User: The target is a bacterial sulfite reductase.

Target sequence: METAELQDKIFAFVQAAKGKKKLKEKDIINGMSAETGIDKDVVKKAMRGMIDVGRLMYSYGGGASSVEIPSEEYLREKGLIK

Starting minibinder: GREMLLRRYRREADEYIRQIARLMRLARRLGIRVSSGFKEEERREDVEDAADDLEGLRVLVEGLRREAEQVAREIEEALNQ

Predicted starting complex, target first:
Amino acid sequence: METAELQDKIFAFVQAAKGKKKLKEKDIINGMSAETGIDKDVVKKAMRGMIDVGRLMYSYGGGASSVEIPSEEYLREKGLIK
Amino acid sequence: GREMLLRRYRREADEYIRQIARLMRLARRLGIRVSSGFKEEERREDVEDAADDLEGLRVLVEGLRREAEQVAREIEEALNQ
């Protein structure tokens, strides 16, 4: 499976959880590895690549950490949108 | 460089985790309710999971710092009533 295809699946996985439960990095890695059969280190690298380019972001709130779809405010702050 | 920053962020995160834990114990002893959902063991696990990730540790440190400040403010406000 190509990296771009894996990243699209990771995005859908995070999007499906939005508003329902907070996902930690390990939840995404374990869930995607189980779903796709792809090695956890490969999933982790793909996911962190998404964070590097702003498709996902690390977040902290309510006493917990998570990986989330970036807010518009975050993207503007990083210069990824106007 | 990078390894020094990782160690520094890890140390800072550990320090803030301990600070929040102390504040939570104080609040409990005084009967003060705080809004934080802080769970020390889960946050220590977050530090370990992010040990090789500068951006992850940075966000965690900043979040923990803000949470420590918020818990402290809630305790102070309750004591002033």
């Amino acid at each position: 499976m190509e990296t771009a295809e894996l990243q699209d699946k990771i995005f859908a996985f995070v999007q499906a959880a939005k508003g329902k439960k907070k996902l930690k990095e390990k939840d995404i890695i374990n869930g995607m590895s189980a779903e796709t059969g792809i090695d956890k280190d490969v999933v982790k690298k793909a996911m962190r690549g998404m964070i590097d380019v702003g498709r996902l972001m690390y977040s902290y709130g309510g006493g917990a950490s998570s990986v989330e779809i970036p807010s518009e405010e975050y993207l503007r702050e990083k210069g990824l949108i106007k | 460089g990078r390894e020094m920053l990782l160690r520094r962020y890890r140390r800072e995160a550990d320090e803030y985790i301990r600070q929040i834990a102390r504040l939570m114990r104080l609040a409990r002893r005084l009967g003060i309710r705080v809004s934080s959902g802080f769970k020390e063991e889960e946050r220590r696990e977050d530090v370990e999971d992010a040990a090789d990730d500068l951006e992850g540790l940075r966000v965690l440190v900043e979040g923990l710092r803000r949470e420590a400040e918020q818990v402290a403010r809630e305790i102070e406000e309750a004591l002033n009533q």

All structures and binding effects discussed here are computed, not measured.

What do Phe38Tyr and Val59Ile do in the binder?

Advisor: Predicted affinity stays about the same, so the starting design remains the template. Loop position 38 has no lasting target contact either way. In helix 3, Ile59 keeps valine's contact with target Tyr58 but loses Ser59. The binder shifts, trading some contacts for others, which may balance out.

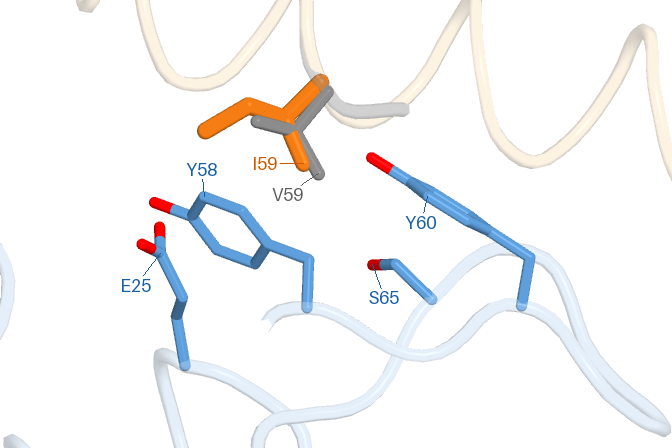
Val59Ile near target Tyr58 and Tyr60, with the old binder overlaid on the new pose: old side chain gray, new orange, target blue. Dashes in these pictures mark polar contacts in a single prediction; only those that persist from model to model count as bonds in the text.

User: What about Asp52Trp with Glu55Ile?

Advisor: Predicted affinity decreases sharply, and no reliable binding arrangement emerges. The template's loop residue Asp52 forms salt bridges with target Lys44 and Arg48, while Glu55 in helix 3 rests against target Tyr58. Tryptophan cannot supply that charge pairing, though either replacement could be responsible.

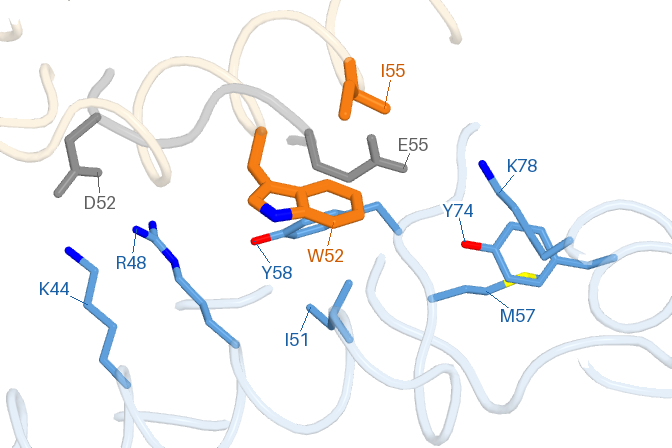
Asp52Trp and Glu55Ile overlaid on the template's pose, near target Lys44, Arg48 and Tyr58.

User: And Leu64Val with Arg66Ile, in helix 3?

Advisor: This variant comes out far behind in the prediction, with its placement uncertain. Binder Leu64 lies against target Tyr60, whereas Arg66 has no steady partner. Valine may be too short to reach the ring, and both new residues are beta-branched, which helices tend to disfavor.

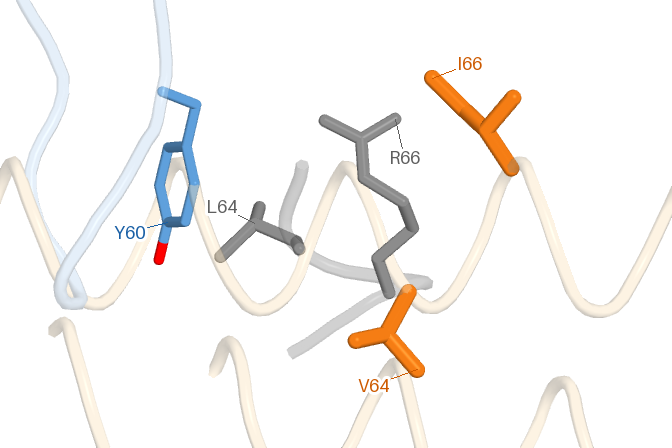
Leu64Val and Arg66Ile overlaid on the template's pose, with target Tyr60.

User: How do Asp53Ser and Gly56Ala fare?

Advisor: The modelled interface improves greatly, and this becomes the template. Loop residue Asp53 has a salt bridge to target Arg48 and a hydrogen bond to Tyr58, but sits near the target's negative Glu25. Serine gives up those bonds and probably relieves repulsion. Ala56 settles against target Tyr58, which glycine only grazes, and may also steady helix 3. Either or both could explain the gain.

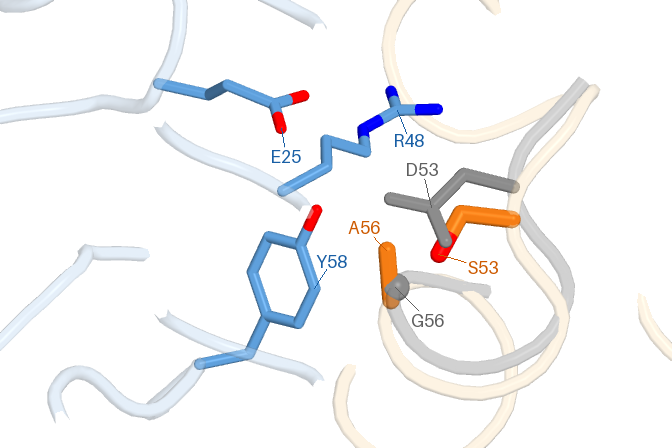
Asp53Ser and Gly56Ala beside target Glu25, Arg48 and Tyr58.

User: What happens with Ser53Ile and Glu67Val?

Advisor: The modelled interaction gets much weaker, leaving no dependable pose. Binder Glu67, in helix 3, leans on target Tyr60 and makes a hydrogen bond to it that valine's side chain cannot. Isoleucine may also fit poorly where serine only brushes target Arg48 and Tyr58.

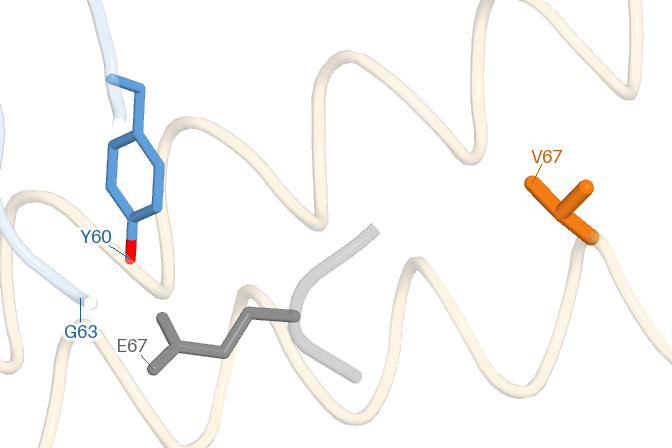
Glu67Val overlaid on the template's pose, near target Tyr60 and Gly63.

User: And Ser53Asp with Glu67Asp?

Advisor: The predicted effect is strongly negative. Binder Asp53 regains its bonds to target Arg48 and Tyr58, but again sits near Glu25, and binder Asp52 loses its salt bridge to target Lys44. Since Asp67 keeps glutamate's contacts with target Tyr60, the returning charge at 53 is the likelier cause.

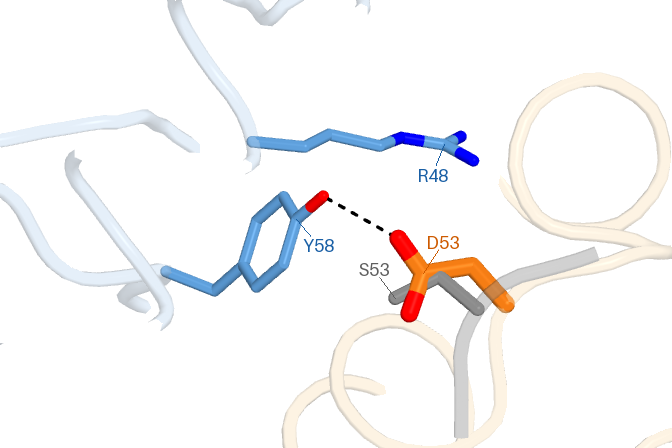
Ser53Asp beside target Arg48 and Tyr58.

User: What do Gly63Tyr and Glu67Asn do?

Advisor: The modelled interface deteriorates markedly. In helix 3, binder Tyr63 makes fuller contact with target Tyr60 than glycine does, but Asn67 lets go of that ring. The pose moves: binder Glu55 gains bonds to target Tyr74 and Lys78, while binder Glu45 and Asp46 lose salt bridges to target Lys26 and Lys24. The new contacts apparently fail to compensate.

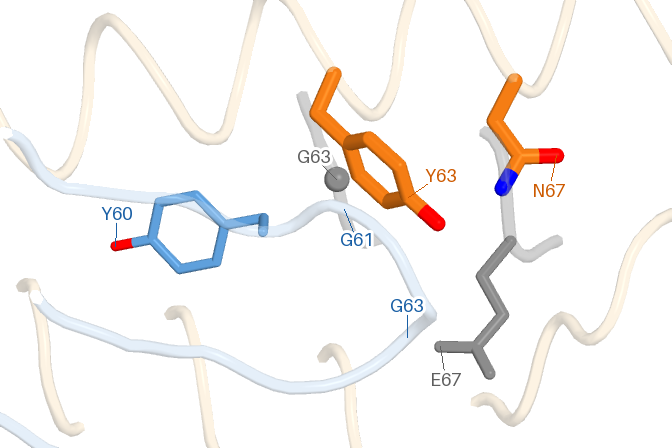
Gly63Tyr and Glu67Asn with target Tyr60, Gly61 and Gly63.

User: How about Asp49Ser with Glu67Leu?

Advisor: Predicted affinity decreases steeply, and the binder cannot be placed with confidence. The template's Asp49, in helix 2, pairs with target Lys26. Serine removes that charge and leucine cannot hydrogen-bond to target Tyr60, so both plausibly contribute.

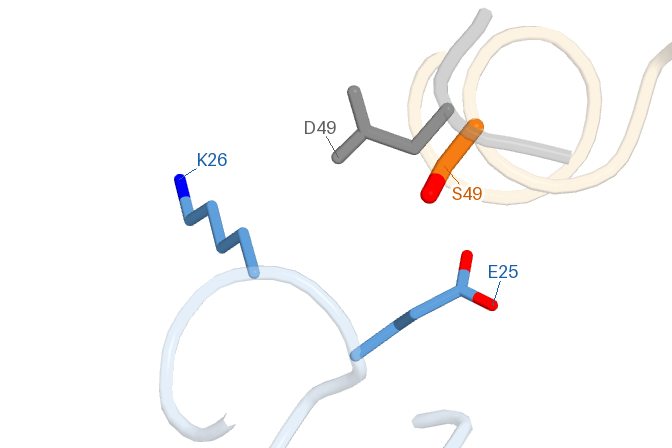
Asp49Ser near target Glu25 and Lys26.

User: And Glu55Ile with Arg58Gln?

Advisor: The pair comes out far behind in the prediction, without a trustworthy pose. Binder Arg58, in helix 3, lies near the similarly charged target Lys78. Any relief from neutralizing it seems outweighed, perhaps by replacing binder Glu55 against target Tyr58.

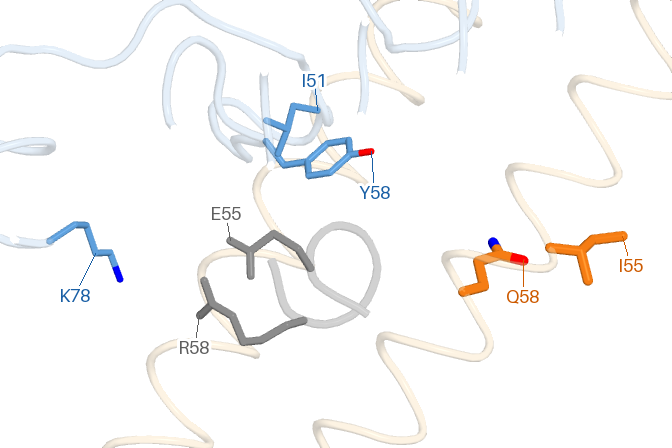
Glu55Ile and Arg58Gln overlaid on the template's pose, near target Ile51, Tyr58 and Lys78.

User: What follows from Arg43Met with Ala56Gly?

Advisor: The modelled interaction gets weaker. In helix 2, Met43 still touches target Tyr60 and Ala64 and avoids arginine's like charge near Lys24, but loses the hydrogen bond to the target's Gly63 backbone. Gly56 scarcely reaches target Tyr58. Binder Asp49 and Leu60 also lose their hold on target Lys26 and Tyr60, so despite new contacts elsewhere, several losses may add up.

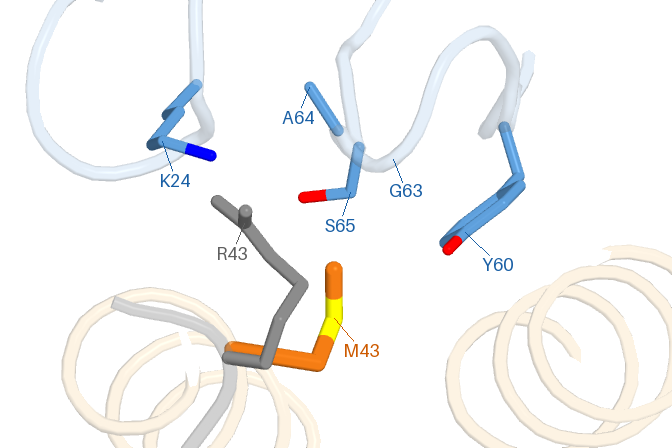
Arg43Met among target Lys24, Tyr60, Gly63 and Ala64.

User: What about Asp49Ser with Leu60Asp?

Advisor: There is a large decrease in predicted affinity. Ser49 loses the salt bridge to target Lys26. In helix 3, Asp60 only skims target Tyr60, where leucine sits snugly. A short, charged side chain is probably a poor cover for that ring, though the two effects are not separated.

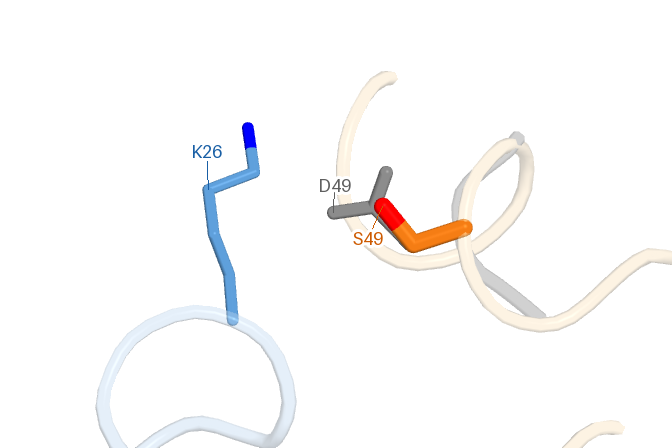
Asp49Ser with target Lys26.

User: And Arg43Tyr with Asp49Tyr?

Advisor: The modelled interface deteriorates severely. Tyr43 leaves target Tyr60, and its hydrogen bond moves from the target's Gly63 backbone to that of Ala64. Tyr49 touches target Lys26 and Ile29 and makes a backbone hydrogen bond with Arg48, but forfeits the Lys26 salt bridge. Aromatic bulk seems a poor substitute for charge pairing.

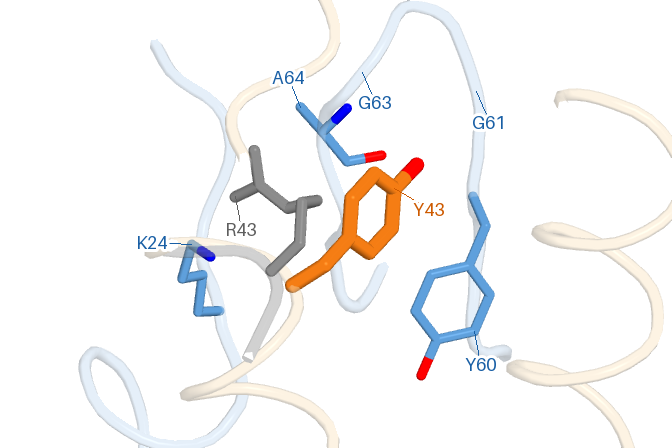
Arg43Tyr near target Lys24, Tyr60, Gly63 and Ala64.

User: How do Glu55Trp and Glu67Pro fare?

Advisor: Their predicted effect is heavily negative, with no settled pose. The replaced glutamates contact target Tyr58 and Tyr60, respectively. Proline likely disrupts helix 3 besides removing a hydrogen bond, and tryptophan may be too bulky.

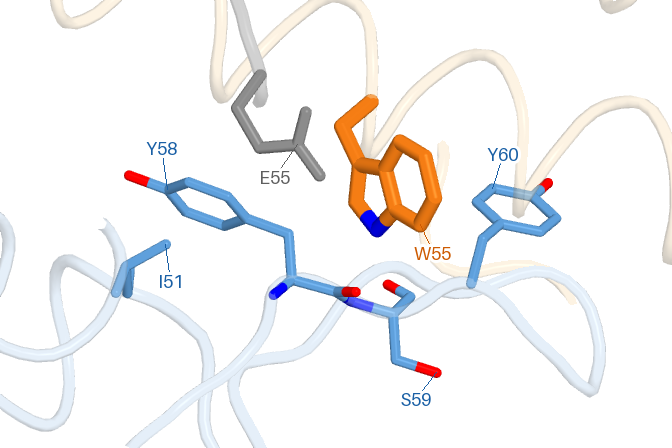
Glu55Trp overlaid on the template's pose, near target Ile51, Tyr58, Ser59 and Tyr60.

User: What about Glu55Asn with Arg58Glu?

Advisor: The modelled interaction gets far weaker, and the binder's position is unresolved. Glu58 could in principle attract target Lys78, but no benefit shows. Every variant replacing binder Glu55 falls behind, suggesting that its contact with target Tyr58 matters, although it is never replaced alone.

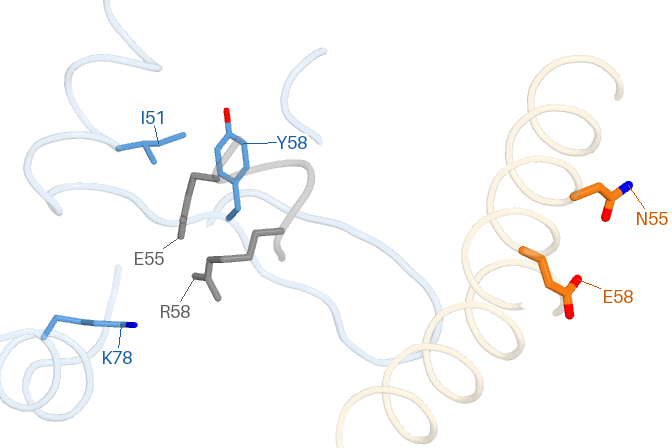
Glu55Asn and Arg58Glu overlaid on the template's pose, near target Ile51, Tyr58 and Lys78.

User: And Glu41Lys with Ala56Gly?

Advisor: Predicted affinity decreases. Position 41, in helix 2, has no regular target contact before or after, while Gly56 largely loses touch with target Tyr58. This again points to alanine's methyl group, though an indirect effect of the charge reversal remains possible.

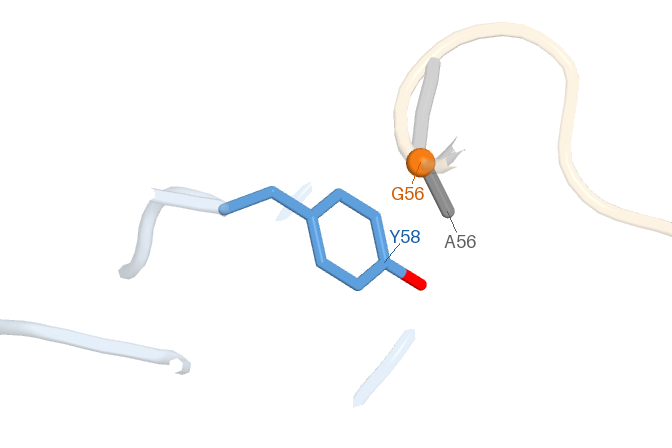
Ala56Gly beside target Tyr58.

User: What do Val34Leu and Ser53Asn do?

Advisor: They come out far behind in the prediction, with no convincing pose. Binder Val34 is a loop residue without a steady target partner. Asparagine may fit less easily than serine beside target Arg48 and Tyr58, consistent with the other larger residues tried at 53.

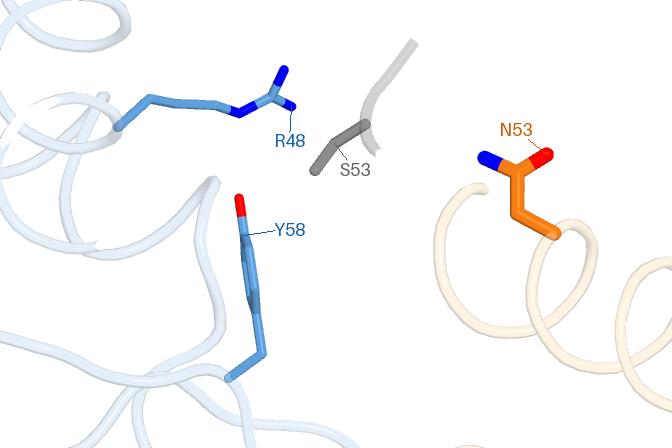
Ser53Asn overlaid on the template's pose, near target Arg48 and Tyr58.

User: And Val34Leu with Phe38Pro?

Advisor: Predicted affinity increases, making this the template. Neither loop position steadily contacts the target, before or after. Elsewhere, binder Glu42 gains a salt bridge to target Lys24, and Asp46 a hydrogen bond to the target's Ser65 backbone. Binder Arg43 loses both its closeness to target Lys24 and its bond to target Gly63. The replacements may reshape the loop leading into helix 2. Leu34's presence here also implicates Asn53 in the previous decline.

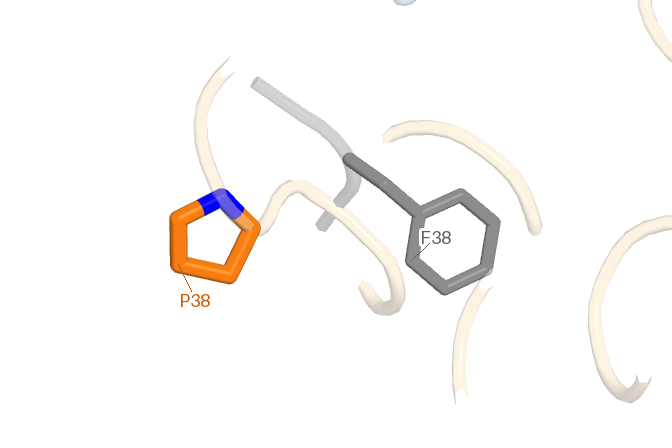
Phe38Pro, with no target residue close enough to draw.

User: Which design is best overall?

Advisor: The one carrying Val34Leu, Phe38Pro, Asp53Ser and Gly56Ala. It comes out far ahead of the start in the prediction, with a confidently modelled interface.

Final sequence: GREMLLRRYRREADEYIRQIARLMRLARRLGIRLSSGPKEEERREDVEDAADSLEALRVLVEGLRREAEQVAREIEEALNQ

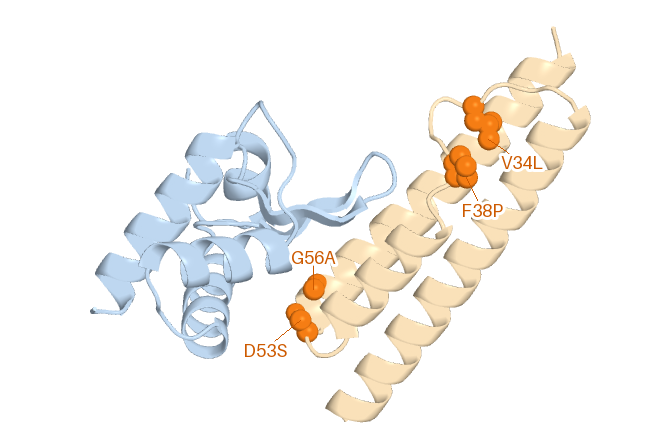
The final complex, target pale blue and binder pale orange, with side chains that differ from the start as orange spheres.

User: What does this target want from a binder?

Advisor: The predictions favor a helix covering the target's strand tyrosines. Binder Glu55, a small Ala56 and nonpolar Val59 meet target Tyr58. Binder Leu60 and Leu64 give target Tyr60 hydrophobic cover, while binder Glu67 and Arg43 hydrogen-bond to it.

Around that patch, they favor acidic residues facing the target's positive charges: binder Glu42 and Asp46 at Lys24, Asp49 at Lys26, and Asp52 at Lys44 and Arg48. Binder Asp46 also bonds to target Ser65, and binder Lys39 to the target's Gly62 backbone. In the binder's loops, they prefer a small, neutral Ser53, and Leu34 together with Pro38.

They argue against charge or bulk at 53, glycine at 56, shortening the interface leucines, and giving up the acids at 49, 52, 55 or 67. Because the replacements come in pairs, each single-position preference remains an inference.